# Antibody Fv binding to a Bacillaceae DUF4183 domain-containing protein

Target sequence: MERKKHDITKESRPRLMLPEIGRVEKWFKLSQKVNVTQFCTQSDGKKRVYNNKDAVIDHSTSMILDPCYVSYINLFVNGVLQPATLYEVKRGVLILKSADVPAKHVPLILQFIKIEP

Starting Fv, numbered sequentially along each chain: VH: QLQLQESGPGLVKPSETLTLTCTVSGGSVSSEDDAWVWIRQPPGKGLEWIGHITALESTNYNPSLKSRVTVSVDTSKNQFSLKLNSVAATDTALYYCARERSSKKKKNYLIWGQGTLVTVSS VL: QSALTQPASVSGSPGQSITISCTGTSSNIGGFFPVSWYQQHPGKAPELMIYKDSERPSGVSDRFSGSKSGNTASLTISGLQAEDEADYYCSSRTIFDRLVFGGGTKLTVL

Here is the predicted structure of the unmutated complex.
Amino acid sequence: MERKKHDITKESRPRLMLPEIGRVEKWFKLSQKVNVTQFCTQSDGKKRVYNNKDAVIDHSTSMILDPCYVSYINLFVNGVLQPATLYEVKRGVLILKSADVPAKHVPLILQFIKIEP
Amino acid sequence: QLQLQESGPGLVKPSETLTLTCTVSGGSVSSEDDAWVWIRQPPGKGLEWIGHITALESTNYNPSLKSRVTVSVDTSKNQFSLKLNSVAATDTALYYCARERSSKKKKNYLIWGQGTLVTVSS
Amino acid sequence: QSALTQPASVSGSPGQSITISCTGTSSNIGGFFPVSWYQQHPGKAPELMIYKDSERPSGVSDRFSGSKSGNTASLTISGLQAEDEADYYCSSRTIFDRLVFGGGTKLTVL
């Protein structure tokens, strides 16, 4: 129901656990916490592969995080959100898969969103 | 089965450079899903992360060691290496190499080598 | 010093349950990074006991359990046995992709 500790589930069900049932179902409320960080870099007009050394430190609040640590990732190229099919993120690496590369000096912002259940 | 084996000198003189190599078998250092990690443990003390490298040479180092440390990969020998410059007695430790696999399928933990003791002494 | 804080030692009698805490900050555990726990017997490399806060790898007894809330992770060992006497380390990652460890906890079984 709501997660609080609790637990549990909406629905449910495995195991169901129903049974536990019982006690009524202990009722609850949910509040989720969200943490957002970003990795910022600039295009050189040529390369498609970026790593942590490419960070613009003053504008970055994290390195290129391992995708398995986060709930969601966005890439902005010159402020425009990119479809997920146009890039790939691995730990410490961003790979651009678009047909064209961004022009020189265009900012790239890779945003990492972590949601605590 | 993945195995990691550290090798290098057991004794290094102060101010010299420590070089350790980790030989990987049962896996590839060029795997894009893996980070190759160095960790040390001074005698009787806790674990200290030194740094790591990924397949595309993205490195990251402990800030307290950053000015002295380099981690590198040799794909032809399936090895990765630690170079620590200007060692002092405080660098005496058991040195471990490890692999950390990045996977949304759950295995973000270390698989450790056996460790090698390095003593810094005149 | 250690980025993650653990008690230096804990002790218990055979059959009891004990809990080892690991406290970090919003830049590691509190930033939702996963916690792992390692057991280290003297002269041996650390061995994984818990990963992703609460998951056990194959071969690890269900007497070992992990949890996490806010900035704090916990390892609980139920049914304490003599072979559980070892050093225990928690670890996590940070927003700068640094691996951090707790200072270690020596578990003594009396």
């Amino acid at each position: 129901m709501e997660r609080k500790k609790h637990d549990i589930t909406k629905e449910s069900r495995p195991r169901l656990m129903l049974p536990e049932i019982g006690r009524v179902e202990k009722w609850f409320k949910l509040s989720q916490k969200v943490n957002v960080t970003q990795f910022c870099t600039q295009s050189d007009g040529k390369k498609r592969v970026y790593n942590n050394k490419d960070a613009v430190i003053d504008h970055s609040t994290s390195m290129i995080l391992d995708p398995c640590y986060v709930s969601y990732i966005n890439l902005f190229v010159n402020g425009v959100l990119q479809p997920a099919t146009l890039y790939e993120v691995k730990r410490g690496v961003l790979i651009l898969k678009s047909a064209d590369v961004p022009a020189k000096h265009v900012p790239l912002i890779l945003q990492f969103i972590k949601i605590e259940p | 089965q993945l195995q990691l084996q550290e090798s290098g000198p057991g004794l290094v003189k102060p101010s010299e450079t420590l070089t350790l190599t980790c030989t990987v078998s049962g896996g590839s250092v060029s795997s894009e899903d893996d980070a190759w990690v160095w960790i040390r443990q001074p005698p009787g003390k806790g674990l200290e992360w030194i740094g790591h490298i990924t397949a595309l040479e993205s490195t990251n180092y402990n800030p307290s060691l950053k000015s002295r440390v380099t981690v590198s990969v040799d794909t032809s020998k399936n090895q990765f290496s630690l170079k620590l410059n200007s060692v002092a007695a405080t660098d005496t430790a058991l040195y471990y190499c490890a692999r950390e696999r990045s996977s949304k399928k759950k295995k973000n933990y270390l698989i450790w080598g056996q460790g090698t003791l390095v003593t810094v002494s005149s | 010093q250690s980025a993650l804080t653990q008690p230096a030692s804990v002790s218990g009698s055979p059959g009891q349950s004990i809990t080892i805490s690991c406290t970090g900050t919003s830049s590691n555990i509190g930033g939702f990074f996963p916690v792992s726990w390692y057991q280290q017997h003297p002269g041996k490399a650390p061995e994984l006991m818990i990963y992703k806060d609460s998951e056990r790898p194959s071969g690890v007894s269900d007497r070992f359990s992990g949890s996490k809330s806010g900035n704090t992770a916990s390892l609980t060992i139920s049914g304490l046995q003599a072979e559980d006497e070892a050093d225990y380390y928690c670890s996590s990652r940070t927003i700068f992709d640094r691996l951090v460890f707790g200072g270690g906890t020596k578990l003594t079984v009396l």

All structures and the effect of every replacement were computed predictions, not measurements.

## VL CDR3 and neighboring loops

The first candidate carried VL F96M, and its predicted binding was enhanced. Methionine lay against target Ser62 and Met63 as phenylalanine had, suggesting that this CDR3 site did not need a ring. Elsewhere, VH Thr54 met target Arg91, and the VL Gly30 backbone hydrogen-bonded to target Lys33. This candidate became the parent, the design on which further replacements were made.

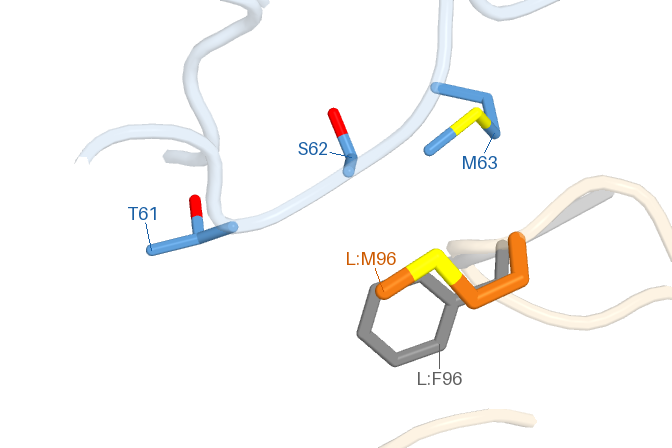
VL F96M beside target Thr61, Ser62 and Met63, with the old side chain gray, the new one orange and target residues blue. Only one of the repeated predictions is pictured each time, with dashes for its possible hydrogen bonds; the text counts only contacts that most of the models share.

Computationally, the candidate carrying VH S58D/VL G30N bound comparably to the parent, which was kept. In VH CDR2, aspartate traded serine's hydrogen bond to the target Gly92 backbone for one to target Asn52. In VL CDR1, Asn30 only grazed target Lys33, where glycine had made a backbone hydrogen bond.

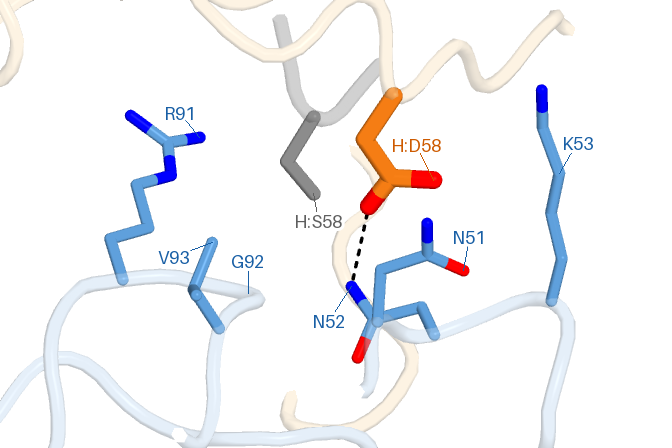
VH S58D near target Asn52, Arg91 and Gly92.

With VH K106G/VL M96N, modelled engagement with the target intensified, and both replacements were carried forward. Position 106 in VH CDR3 had no lasting target contact before or after. VL Asn96 kept target Met63, while contact with target Ser62 passed to VL Ile95, and VH Ser58 lost its hydrogen bond. These contacts did not explain the gain.

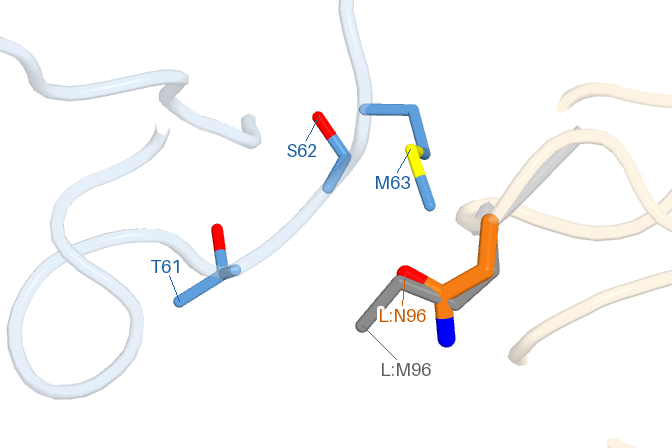
VL M96N alongside target Thr61, Ser62 and Met63.

## Around target Tyr69, Lys90 and Arg91

Given VH E100I/VL F33W, the candidate was expected to fall far short of the parent, and it was dropped. Glu100 in VH CDR3 had formed a salt bridge with target Arg91, and Phe33 in VL CDR1 had rested on target Leu65 and Tyr69. The new complex could not be modelled reliably. The missing charge, the bulkier ring or both may have been responsible.

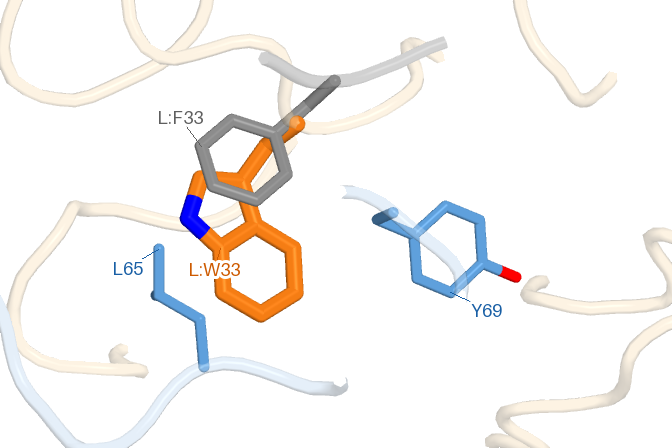
VL F33W with target Leu65 and Tyr69.

The predicted effect of VH S58N/VL F33Y on binding was favorable, making this the new parent. VH Asn58 hydrogen-bonded to the target Gly92 backbone, where serine had by then only packed. VL Tyr33 kept the ring's contacts with target Leu65 and Tyr69 and added a hydrogen bond to the target Asp66 backbone, which phenylalanine's side chain cannot make. VH His52 also bonded to target Arg91. Either replacement could have supplied the gain.

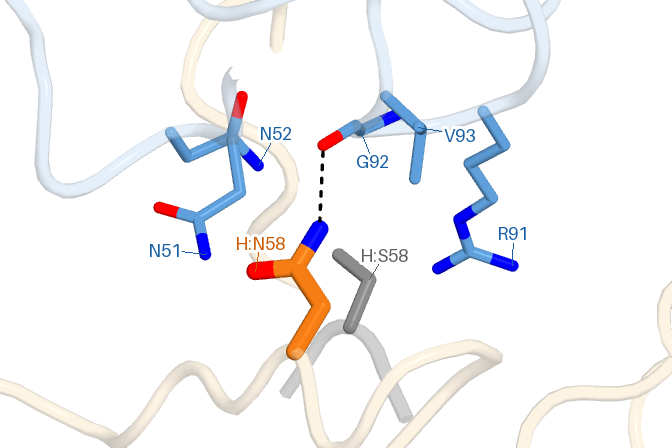
VH S58N near target Asn52, Arg91 and Gly92.

Once given VH E100R/VL N96D, the Fv was predicted to bind far less strongly, so the parent stayed. No dependable binding arrangement emerged. VL Asn96 had only brushed target Thr61, Ser62 and Met63, whereas VH Glu100 had paired with target Arg91. Placing a positive charge opposite that arginine was the likelier cause, though it was not tested alone.

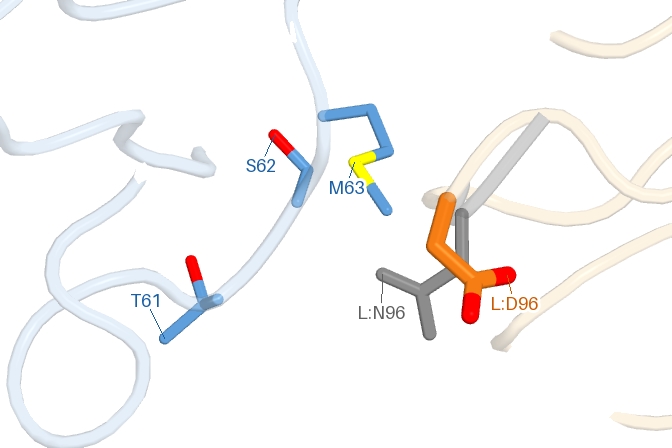
VL N96D laid onto the parent's pose, with target Thr61, Ser62 and Met63.

The next candidate carried VH E32G/N58S; its predicted binding was diminished, and it was set aside. Glycine removed the salt bridge from VH CDR1 to target Lys90, and serine lost asparagine's hydrogen bond to the target Gly92 backbone. The bond from VH His52 to target Arg91 also disappeared. Any of these polar losses could have contributed.

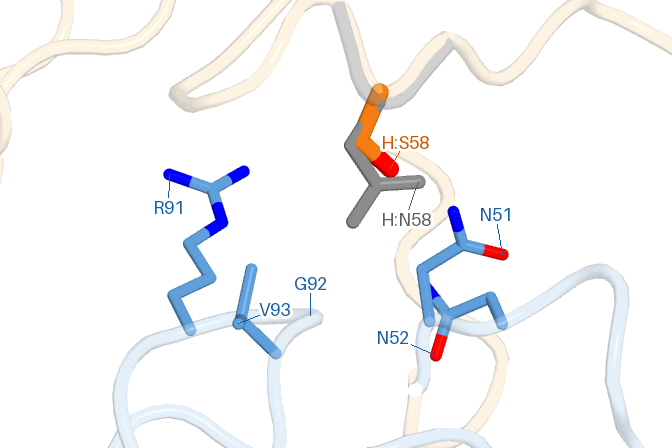
VH N58S beside target Asn52, Arg91 and Gly92.

## VH CDR3 and CDR2 with VL CDR1

Computationally, VH S102Y bound unfavorably compared with the parent and was not kept. Serine in CDR3 had hydrogen-bonded to target Asp66, while tyrosine instead lay against target Arg91 and bonded to it. A small polar residue near that aspartate apparently served better than a large extra partner for the arginine.

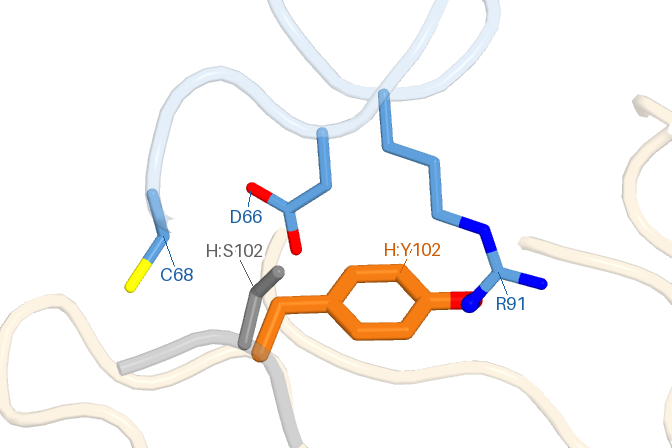
VH S102Y with target Asp66, Cys68 and Arg91.

With VH N108F/VL Y33G, modelled engagement faded sharply, and the parent was retained. Phe108 in VH CDR3 touched target Cys68 and Tyr69 but could not reproduce asparagine's hydrogen bond to the latter. VL Gly33 gave up all of tyrosine's contacts with target Leu65, Asp66 and Tyr69. Both replacements disturbed the same patch, and their effects could not be separated.

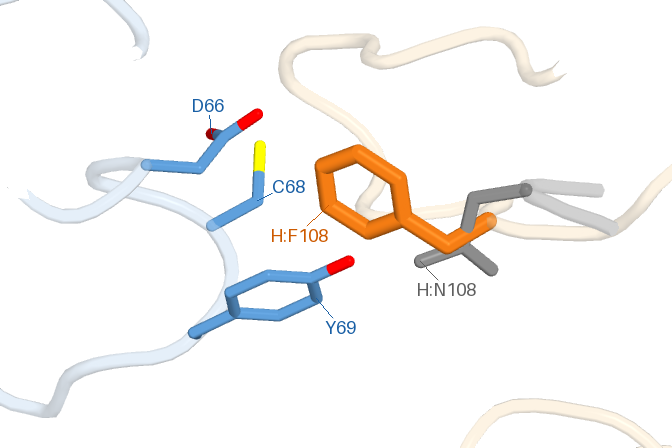
VH N108F beside target Asp66, Cys68 and Tyr69.

Given VH T54Y/N108D, the candidate was expected to surpass the parent, and it took the parent's place. In CDR2, Thr54 had touched target Arg91; the longer tyrosine also covered target Gly92 and hydrogen-bonded to target Asn52. VH Leu56 and Asn58 gained hydrogen bonds to target Asn51 and Asn52, respectively. VH Asp108 kept asparagine's bond and packing with target Tyr69, although it put a negative charge near target Asp66. The broader CDR2 contact offered a plausible explanation, but neither replacement was tried alone.

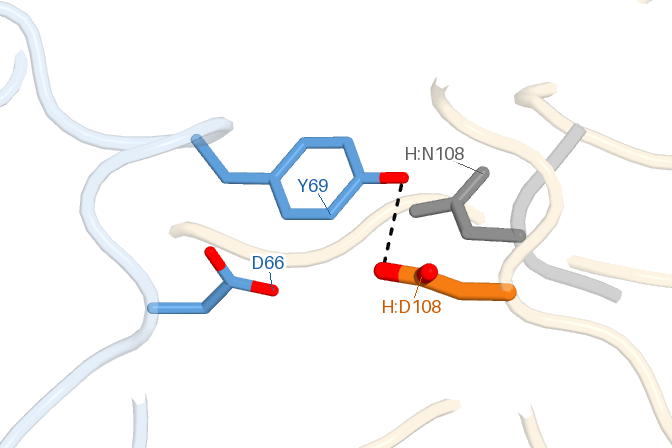
VH N108D with target Asp66 and Tyr69.

The predicted effect of VH N58P was detrimental, so asparagine stayed. Proline rested on target Asn51 and Lys53 but could not donate hydrogen bonds to the backbone of target Asn52 and Gly92. VH Tyr54 lost its bond to target Asn52, and VH Leu56 lost target Asn51 and Val93, suggesting that the rigid ring unsettled the surrounding loop.

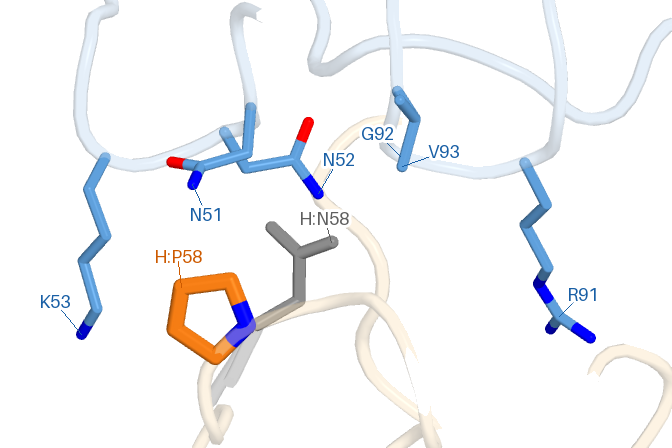
VH N58P among target Asn51, Asn52, Lys53 and Gly92.

Once given VH S102E/D108K, the Fv was predicted to bind much less strongly, and neither replacement was kept. VH Glu102 formed a salt bridge with target Arg91, which serine had only skimmed. VH Lys108 formed one with target Asp66 but lost aspartate's hydrogen bond to target Tyr69. Each new charge also sat near a like charge, the glutamate by target Asp66 and the lysine by target Arg91, which may have offset the bridges. VL Phe32 also lost contact with target Asn35, Thr37 and Leu65.

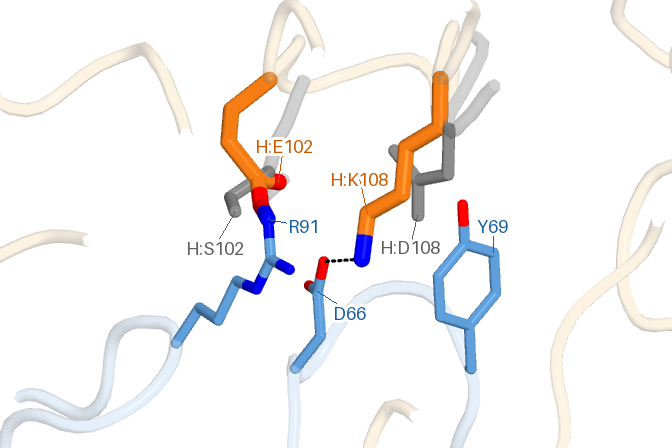
VH S102E/D108K with target Asp66, Tyr69 and Arg91.

Another candidate carried VL G31S/Y33F; its predicted binding was greatly diminished, and the parent stood. Position 31 stayed at the fringe of target Asn35, Lys114 and Glu116. Phenylalanine kept target Tyr69 but lost tyrosine's packing on target Leu65 and Asp66, along with its backbone hydrogen bond. Neighboring VL Phe32 came away from target Phe112 and Ile113. The hydroxyl may have anchored this loop, although replacing a flexible glycine could also have shifted it.

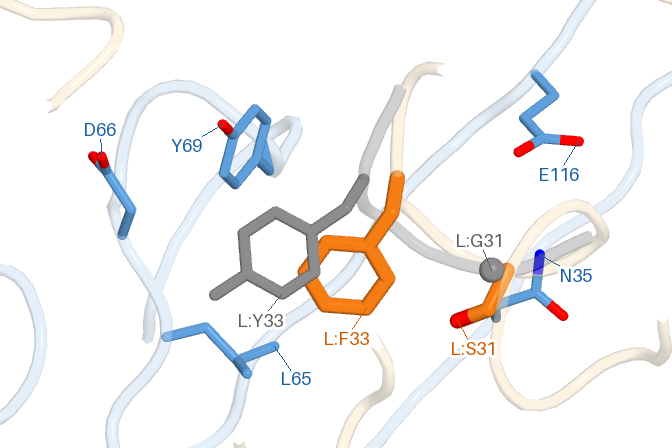
VL G31S/Y33F near target Asn35, Leu65, Asp66, Tyr69 and Glu116.

## Beside target Arg91 and Gly92

Computationally, VH N58L bound comparably to the parent, which remained in place. Leucine lay against target Asn51 and Gly92 without asparagine's hydrogen bonds, and VH Ser102 bonded to target Asp66. VH Leu56 lost the same contacts as it had with proline. Neither those contacts nor asparagine's bonds therefore seemed essential, and proline's cost more likely came from its backbone constraint.

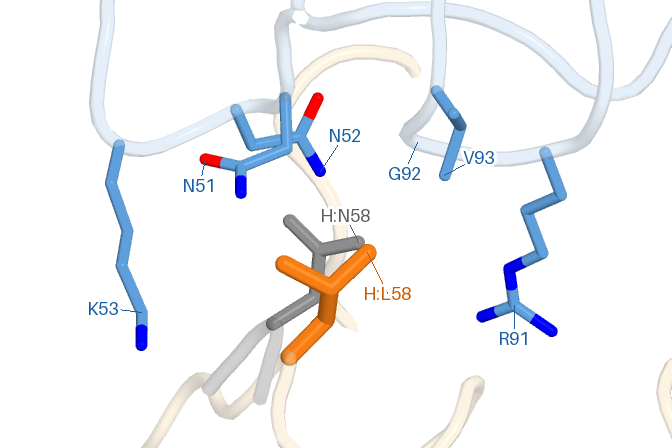
VH N58L beside target Asn51, Asn52, Gly92 and Val93.

With VL R93Q, modelled engagement remained about steady, and the parent was kept. This CDR3 arginine had formed a salt bridge with target Asp66 while pressing against the like-charged target Arg91. Glutamine hydrogen-bonded to that arginine instead, so the lost attraction may have been balanced by the new bond and reduced repulsion.

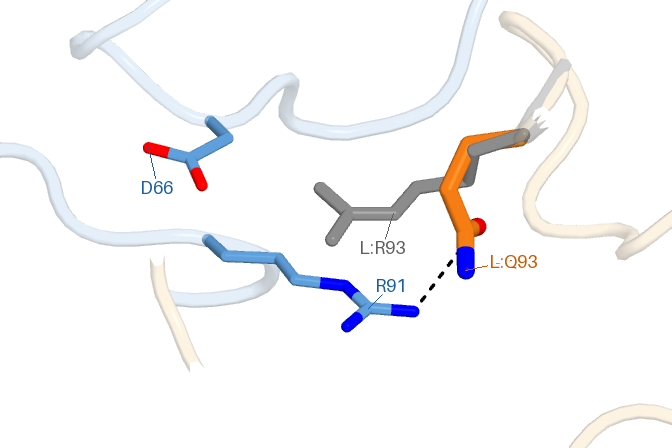
VL R93Q with target Asp66 and Arg91.

## The whole interface

The best design was the parent established by VH T54Y/N108D. It differed from the start by VH T54Y/S58N/K106G/N108D and VL F33Y/F96N, and was predicted to bind far better, with a confidently modelled interface.

Its sequence: VH: QLQLQESGPGLVKPSETLTLTCTVSGGSVSSEDDAWVWIRQPPGKGLEWIGHIYALENTNYNPSLKSRVTVSVDTSKNQFSLKLNSVAATDTALYYCARERSSKKGKDYLIWGQGTLVTVSS VL: QSALTQPASVSGSPGQSITISCTGTSSNIGGFYPVSWYQQHPGKAPELMIYKDSERPSGVSDRFSGSKSGNTASLTISGLQAEDEADYYCSSRTINDRLVFGGGTKLTVL

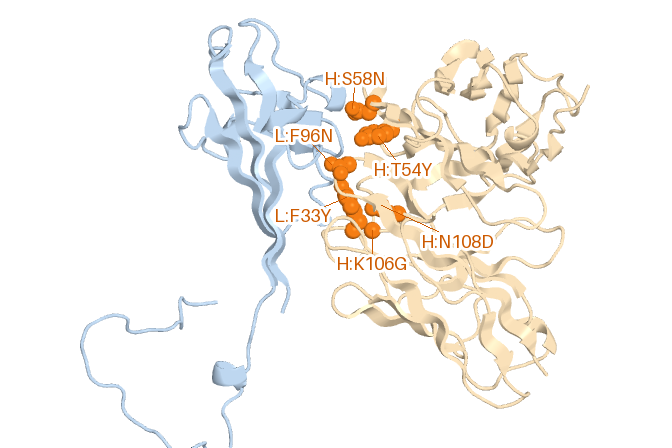
The final complex, with the target pale blue, the binder pale orange and side chains that differ from the start as orange spheres.

The predictions favored tyrosine at VL 33, with its ring on target Leu65 and Tyr69 and its hydroxyl at the target Asp66 backbone. Beside it, VL Phe32, which was never varied, covered a broad patch including target Val70, Phe112 and Ile113. Acidic residues faced the target's basic pair: VH Glu32 met Lys90, while VH Glu100 and VL Asp97 met Arg91.

The favored design also had tyrosine at VH 54, a small polar residue at VH 102, and aspartate at VH 108 bonding to target Tyr69. VH 58 accepted asparagine or leucine, VL 93 accepted arginine or glutamine, and VL 96 needed no aromatic ring.

The predictions argued against proline at VH 58 and tyrosine at VH 102. On the evidence of paired replacements only, they also disfavored removing VH Glu32, VH Glu100 or VL Tyr33, and chasing extra salt bridges to target Asp66 and Arg91, where a charge attracted by one could be repelled by the other.